Scientist: The target is a HEAT repeat domain-containing protein from Chromatiaceae, and what we have may be one domain of it. Target sequence: MVDNAADATLLIRTSCPHCASVAEAVLRLTKMGKLGRLELINLDLRPEPAQALGVRSVPWLKLGRFELVGARSFHELEDWAEHAAAGSGWPEYLLALLSEQQLTRVIALLREHPQHLSDLLDRMTNEQLEMGARIGISAVVEELAETPALRACVPQLIELTLSAYPQTRADACHFLGLAGDPTAAAAVRRLLQDESEDVREIAVETLAVLDGSDDLEESTGC
The binder is a 63-residue minibinder. Starting sequence: MKKRKKFDKKEQEKFYKELEEEVGEDDEELQAILEEVMKVVKGFPKETIRFLKFKFRELKKRR

Predicted starting complex, target first:
Amino acid sequence: MVDNAADATLLIRTSCPHCASVAEAVLRLTKMGKLGRLELINLDLRPEPAQALGVRSVPWLKLGRFELVGARSFHELEDWAEHAAAGSGWPEYLLALLSEQQLTRVIALLREHPQHLSDLLDRMTNEQLEMGARIGISAVVEELAETPALRACVPQLIELTLSAYPQTRADACHFLGLAGDPTAAAAVRRLLQDESEDVREIAVETLAVLDGSDDLEESTGC
Amino acid sequence: MKKRKKFDKKEQEKFYKELEEEVGEDDEELQAILEEVMKVVKGFPKETIRFLKFKFRELKKRR
């Protein structure tokens, strides 16, 4: 029996068409020893948790740190339960939230769990990454500019500047500027000679940011 | 000198319009992505707006 099994909270309503199947799945997972504690709350009788947690629809399932809404297959829930117990699944969860356009939630999670920013950045090398996810990652990093979390990723970002994909090199270069760590300057200077014109242009701007010249504001007047 | 300066109201409106022009009105998927980004990233510095224009341009090419 795994000692670090996650706990689950399932919120349902009486007339919810998908809630029975999710409830059956989490009961089965609990019997299998993949969940340690299960709370099942009928919001028609106990509405307070929906208000406290900002829950707008059911079934709503918190499974360890993962918040899952809607119908889910047993196998999908089993995978999330195993991730929760193992402390894994962070990149999958963060990407799922980005694909659902929940940038605010991703940012909040990474402020609370900054070590997992690295997990999200690892996915930048995936050529098939969804269009929205790439832009979402960029917006997340922008909001985390100059934080210790982003600065901790500087060695990883430097490695990403060596990627075969120009998009990844450009993203990594820009993010090095957002981290604000002058030790990255050598890697950014190397990108001034990059084969991609777009990467070269971003490197020029990034180097100026790291040297502090763009911090001098554009000029006097309006 | 300031490290990262927010632009004044007119400059912000100009840069937001440039992002909207880059995305295009007839691409509903990209419009939804832009709308969500705009809710999160406030007071864009100039280098961020240029980078986002590059990202949207590149994503449109891959479609």
Where on the target does it sit?

Colleague: Mostly on helical surface. The target offers greasy patches, such as Leu103, Ile107, Met131, Ile135, Phe175 and Ile202, mixed with many acids, including Glu142, Asp171, Asp198 and Glu205. The binder's second and third helices cover them. On helix 2, Ile33 packs on the target's Ile135, and Val40 on Leu103, Thr104, Ile107 and Glu143. On helix 3, Phe51 and Phe54 fill hydrophobic ground, Leu59 lies on Met131 and Ile135, and Arg50 and Lys55 make salt bridges with Glu205 and Asp171. Bear in mind that the interfaces are models and the binding effects are scores computed from them; nothing here has been measured.

Scientist: Start with lysine in place of Leu59, near the end of helix 3. Is that candidate predicted to bind better, worse, or the same as the baseline?

Colleague: About the same, by prediction, so the baseline stays. Leu59 packs on the target's Met131 and Ile135; Lys59 only grazes Met131. Other contacts shift too: Lys55 now reaches Met131, while Phe51 loses Phe175 and Glu36 loses its hydrogen bond to the backbone of Leu103. My inference is that these small gains and losses roughly cancel.

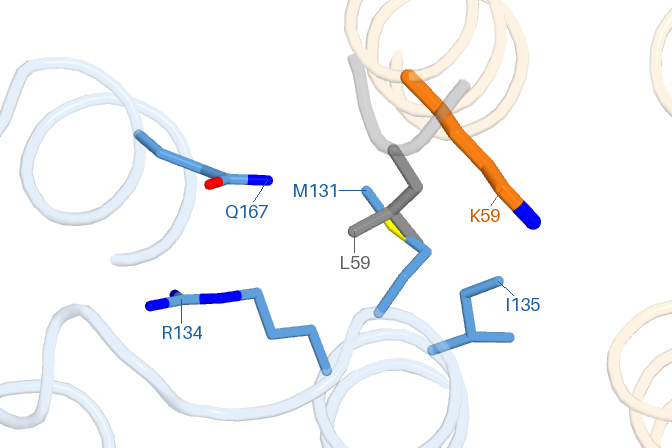
Close-up of lysine in place of Leu59, with the old side chain in gray, the new one in orange and the target's Met131, Arg134, Ile135 and Gln167 in blue. Here and below, any dashes link polar atoms that lie close in one sampled model; the text follows the consensus of the predictions, so the two can differ.

Scientist: Next, a double candidate: glutamate in place of Lys5, in a loop, and serine in place of Thr48, on helix 3. Is predicted binding higher or lower?

Colleague: Lower, according to the model, and the baseline is kept. Lys5 has no steady contact with the target, whereas Thr48 packs on Glu142 and hydrogen-bonds to it. The model can't place this candidate reliably, so its new contacts are unknown. Serine keeps the hydroxyl but is smaller, which may cost some packing. The charge reversal at position 5 could matter as well, and the pair can't be separated.

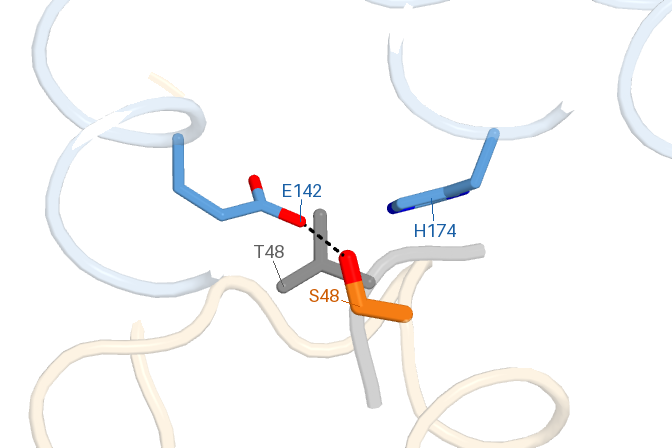
Close-up of serine in place of Thr48, with the target's Glu142 and His174.

Scientist: Now histidine in place of Lys46, on helix 3. Does it impair binding?

Colleague: No; predicted binding is essentially unchanged, and the baseline stands. Neither Lys46 nor His46 holds a steady contact with the target. That probably explains the indifference: the side chain isn't doing much at this interface.

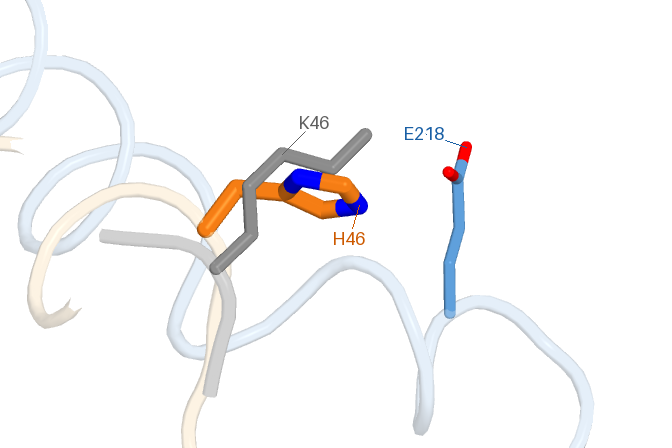
Close-up of histidine in place of Lys46, with the target's Glu218.

Scientist: Then tyrosine in place of Met1, together with tyrosine in place of Lys55 on helix 3. Does this pair leave affinity intact?

Colleague: No, predicted affinity drops, so neither replacement is carried forward. Met1 touches nothing steadily. Lys55 packs on the target's Asp171 and forms a salt bridge with it. Tyrosine has no positive charge to offer that acid, which is a likely reason for the loss, though the two replacements were only tried together and the candidate has no trustworthy pose.

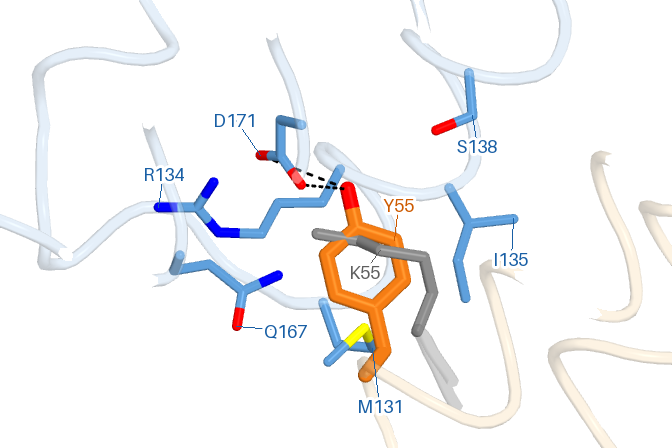
Close-up of tyrosine in place of Lys55, with the target's Met131, Arg134, Ile135, Ser138, Gln167 and Asp171.

Scientist: Suppose glutamate replaced Asp8, in a loop, and lysine replaced Glu58, on helix 3. What would happen to binding?

Colleague: It would probably weaken, the predictions say, and the baseline remains. That's a surprise on charge alone. Glu58 sits near the target's Asp198, acid beside acid, so lysine looks like the better match. Asp8 makes no steady contact. With no dependable model of the candidate, the contacts don't explain the result, nor do they show which replacement is responsible.

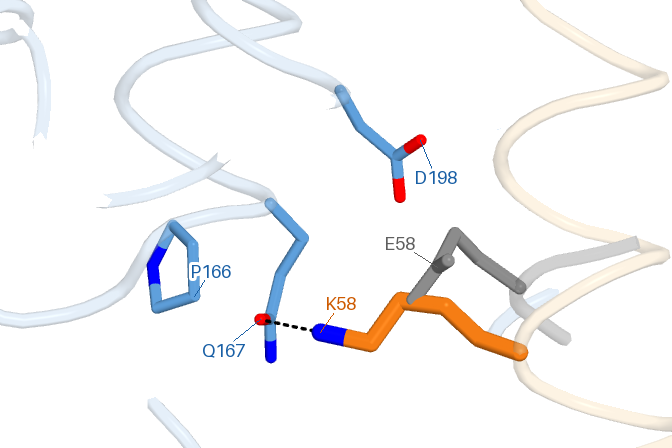
Close-up of lysine in place of Glu58, with the target's Pro166, Gln167 and Asp198.

Scientist: Leucine in place of Val40, on helix 2: enhancing, neutral or detrimental?

Colleague: Neutral, as predicted, so the baseline doesn't change. Val40 packs on the target's Leu103, Thr104, Ile107 and Glu143. Leu40 keeps only a light touch on Leu103, and the whole binder shifts. Ile33 loses Ile135 and Glu36 loses Leu103, while Phe54 picks up Gln167. The larger side chain may not fit the old arrangement, but the score hardly registers the move.

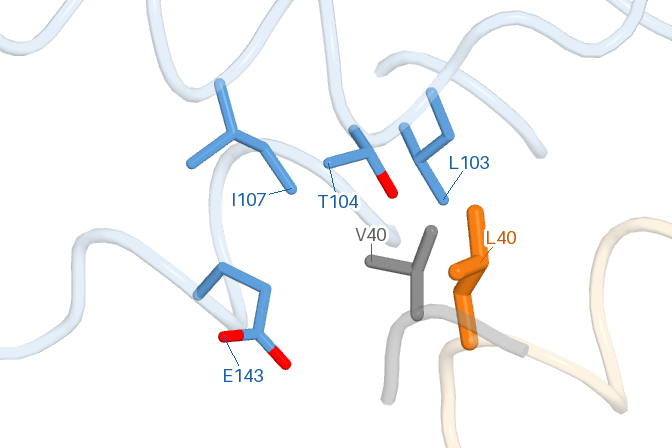
Close-up of leucine in place of Val40, with the target's Leu103, Thr104, Ile107 and Glu143.

Scientist: What about serine in place of Phe56, on helix 3? Better, worse, or the same as the baseline?

Colleague: Worse, by prediction, and it's set aside. Phe56 packs on the target's Ile135. Serine is small and polar, so it likely gives up that hydrophobic contact with nothing to replace it. The model finds no settled pose for the candidate, so that rests on what Phe56 was doing before.

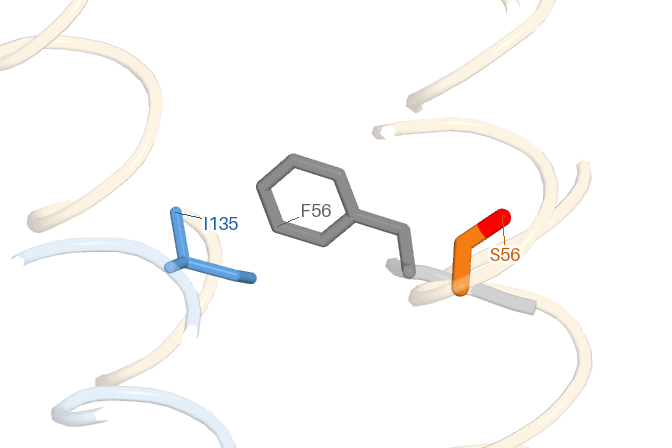
Close-up of serine in place of Phe56, with the target's Ile135.

Scientist: Two on helix 2: lysine in place of Ala32 and aspartate in place of Glu36. Is binding higher or lower?

Colleague: Neither; the computed affinity is about the same, and the baseline holds. Position 32 brushes the target's Gln101 before and after. Glu36 packs on Gln101 and Leu103 and hydrogen-bonds to Leu103's backbone; Asp36 keeps only Gln101, presumably because it is shorter. Glu47 also loses Val209. The pair absorbs those losses without a visible penalty.

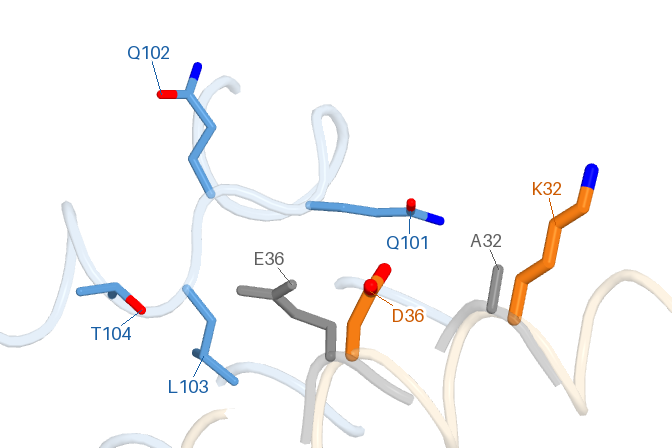
Close-up of aspartate in place of Glu36 and lysine in place of Ala32, with the target's Gln101, Gln102, Leu103 and Thr104.

Scientist: Does histidine in place of Lys5, with leucine in place of Phe7, impair binding? Both are in the loop near the start of the chain.

Colleague: No, binding is predicted to stay as it was, and so does the baseline. None of the four side chains, old or new, makes a steady contact with the target. It's reasonable to infer that the pair has little direct influence on the interface.

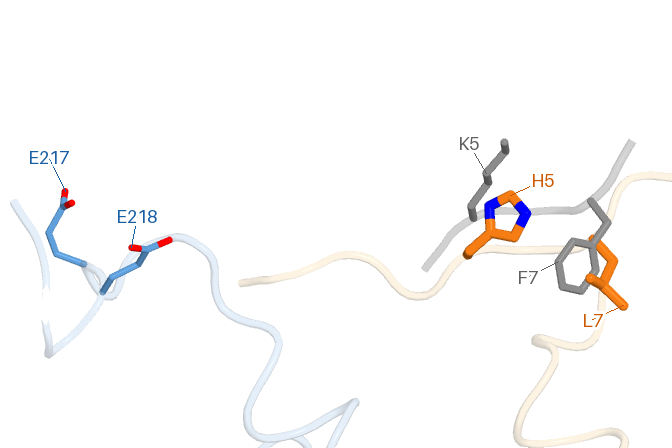
Close-up of histidine in place of Lys5 and leucine in place of Phe7, with the target's Glu217 and Glu218.

Scientist: Staying at that position, does tyrosine in place of Lys5, on its own, leave affinity intact?

Colleague: No, affinity is predicted to drop, so Lys5 stays in the baseline. Lys5 had no steady contact to lose, and this candidate can't be placed with confidence. The contacts therefore give no reason. All we can say is that a residue off the interface can still affect the prediction.

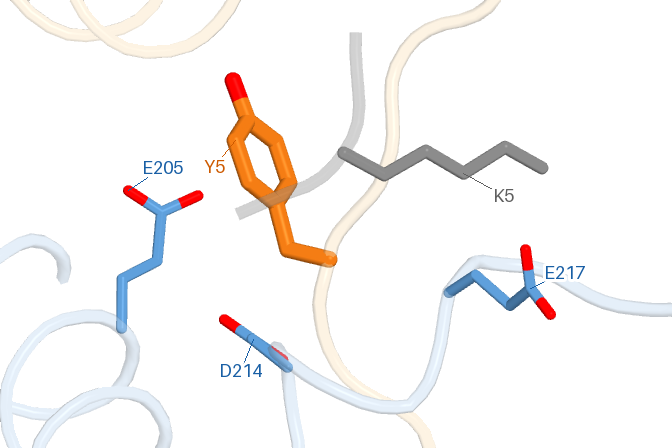
Close-up of tyrosine in place of Lys5, laid onto the earlier design's pose, with the target's Glu205, Asp214 and Glu217.

Scientist: Back to helix 3. Suppose glutamate replaced Leu59. What would happen to binding?

Colleague: It would likely improve, and by a large margin in the predictions. This candidate becomes the new baseline. Glu59 still packs on the target's Met131 and Ile135, as Leu59 did, and adds a salt bridge with Arg134. That opposite charge is the likeliest reason, and it fits with lysine bringing no gain here. Glu29 and Ile33 also reach Met131, and Lys42's backbone hydrogen-bonds to Glu143, although Glu36 loses its bond to Leu103's backbone.

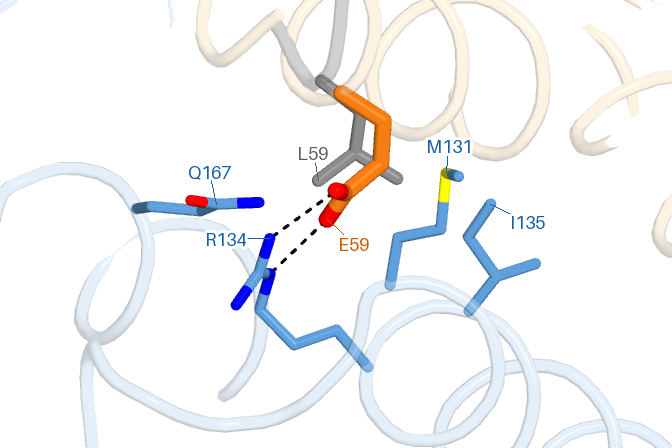
Close-up of glutamate in place of Leu59, with the target's Met131, Arg134, Ile135 and Gln167.

Scientist: On that new baseline, isoleucine in place of Phe51, on helix 3: enhancing, neutral or detrimental?

Colleague: Detrimental, and strongly so by prediction; Phe51 is retained. It packs on the target's Ser138, Asp171, His174 and Phe175. Isoleucine is also hydrophobic, but it is smaller and not aromatic, so it probably can't cover the same ground. No reliable pose exists to show what it touches instead.

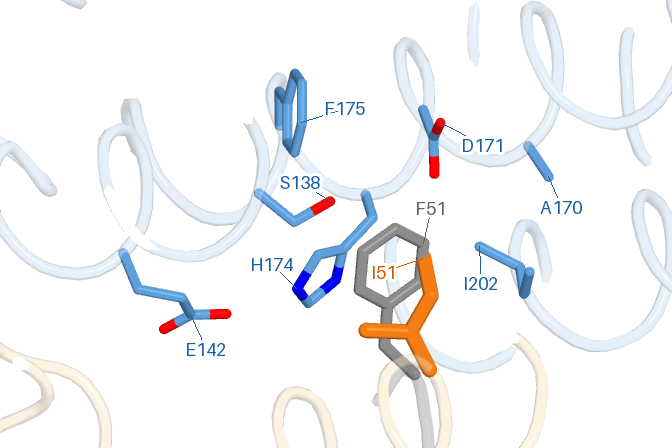
Close-up of isoleucine in place of Phe51, with the target's Ser138, Glu142, Ala170, Asp171, His174, Phe175 and Ile202.

Scientist: Threonine in place of Ile33, on helix 2. Better, worse, or the same as the baseline?

Colleague: Much worse, the model predicts, so Ile33 stays. In the current baseline it packs on the target's Met131, Gly132 and Ile135; Thr33 keeps only Ile135. Neighbours lose out too: Leu30 leaves Met131, Val41 leaves Ala139 and Phe54 leaves Gln167. Threonine's smaller, more polar side chain is likely a poor match for this greasy patch.

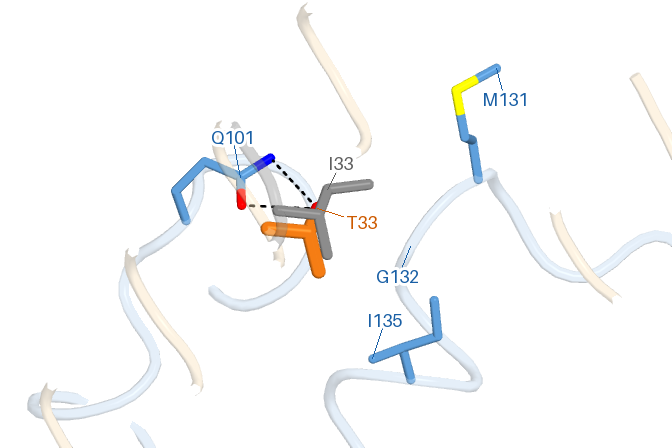
Close-up of threonine in place of Ile33, with the target's Gln101, Met131, Gly132 and Ile135.

Scientist: Now serine in place of Gly43, in the loop between helices 2 and 3. Does binding go up or down?

Colleague: Up, by prediction, and plainly enough that Ser43 joins the baseline. Yet neither residue makes a steady contact with the target, so the interface doesn't tell us why. Any benefit would have to be indirect, and I'd leave it there.

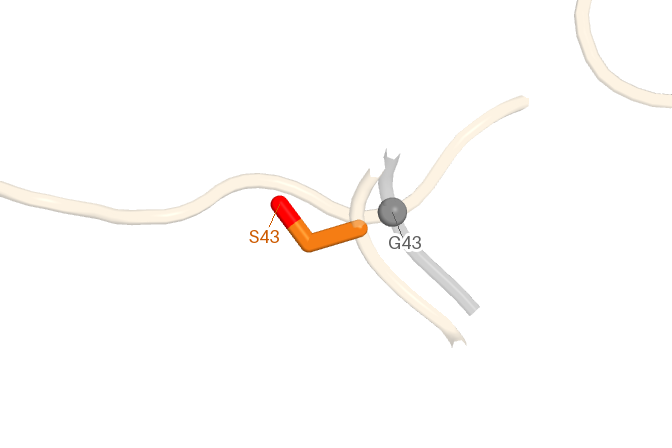
Close-up of serine in place of Gly43, with no target residue close enough to be drawn.

Scientist: Another pair: aspartate in place of Glu36, on helix 2, and glutamine in place of Glu47, on helix 3. Does it impair binding?

Colleague: Yes, severely, according to the predictions, and the baseline is unchanged. Asp36 actually gains Leu103, with a hydrogen bond to its backbone. Gln47 keeps Glu205 but loses His174 and Val209. Farther along, Glu59 loses its salt bridge with Arg134, and Arg62 loses one with Glu127. Those lost charge pairs may account for much of the drop. Aspartate at 36 was tolerated earlier alongside Lys32, which points suspicion at position 47 without proving it.

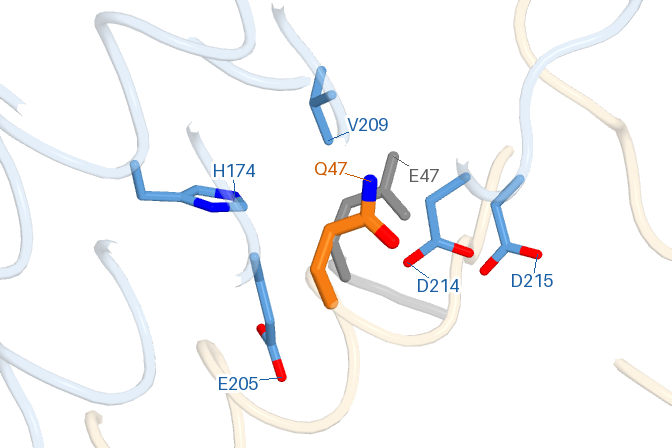
Close-up of glutamine in place of Glu47, with the target's His174, Glu205, Val209, Asp214 and Asp215.

Scientist: And histidine in place of Ile33 with arginine in place of Thr48? Does that leave affinity intact?

Colleague: No, it drops sharply in the predictions, and both original residues remain. Ile33 packs on Met131, Gly132 and Ile135, while Thr48 packs on and hydrogen-bonds to Glu142. Histidine is more polar than isoleucine, so the greasy contact probably suffers, as it did with threonine. Arginine might have suited Glu142 by charge, but the candidate has no dependable pose, and its share of the loss is unknown.

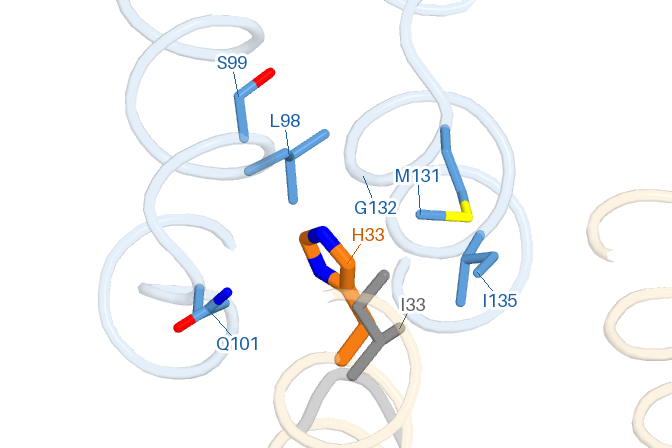
Close-up of histidine in place of Ile33, with the target's Leu98, Ser99, Gln101, Met131, Gly132 and Ile135.

Scientist: Suppose methionine replaced Glu20, on helix 1, and tyrosine replaced Phe54, on helix 3. What then?

Colleague: Binding would likely improve, the predictions say, and both replacements enter the baseline. Position 20 has no steady target contact either way. Tyr54 packs on the same three residues as Phe54 did: Ala170, Asp198 and Ile202. Its added hydroxyl may suit the polar edge near Asp198, but that's a guess, and the gain can't be divided between the two.

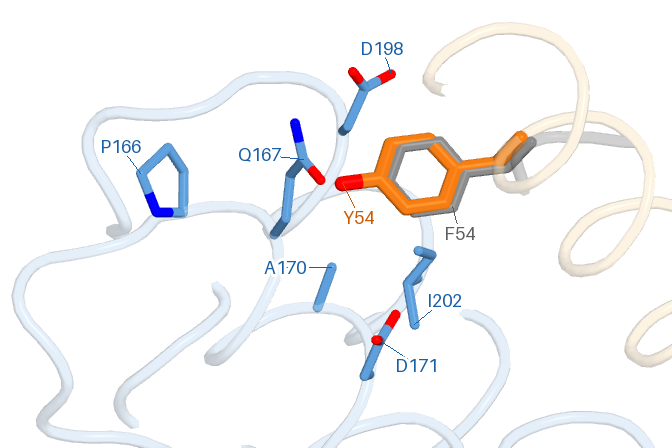
Close-up of tyrosine in place of Phe54, with the target's Pro166, Gln167, Ala170, Asp171, Asp198 and Ile202.

Scientist: So which design finishes on top?

Colleague: That last candidate. It carries Met20, Ser43, Tyr54 and Glu59, and is predicted to bind far better than the starting design. Final sequence: MKKRKKFDKKEQEKFYKELMEEVGEDDEELQAILEEVMKVVKSFPKETIRFLKYKFREEKKRR

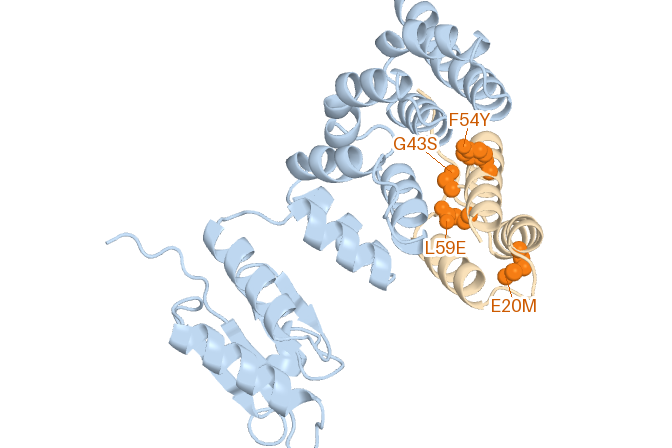
The whole final complex, with the target in pale blue, the binder in pale orange and the side chains that differ from the start shown as orange spheres.

Scientist: What does this target want from a binder, then?

Colleague: The predictions favor a hydrophobic core with charges matched around it. Position 33 needs a greasy side chain against Met131, Gly132 and Ile135; threonine fails there, and so does histidine, though only in a pair. Position 51 wants a phenylalanine-sized aromatic by His174 and Phe175, since isoleucine falls well short. Position 56 favors phenylalanine over serine on Ile135. Position 54 accepts an aromatic, with tyrosine at least compatible with a gain.

For charge, the clearest lesson is position 59: an acid facing Arg134 that still packs on Met131 and Ile135. Leucine and lysine there score alike, and both trail glutamate. Lysine at 55, facing Asp171, and threonine at 48, beside Glu142, look worth keeping, as does glutamate at 47, but all three were tested only in pairs.

Avoid shrinking or polarizing the buried contacts, and don't trust charge matching alone, as the lysine at 58 shows, even if its partner may share the blame. Positions 40 and 46 tolerate the single replacements tried. Positions 5 and 43 are a reminder that residues without target contacts can still move the prediction, for reasons the interface doesn't reveal.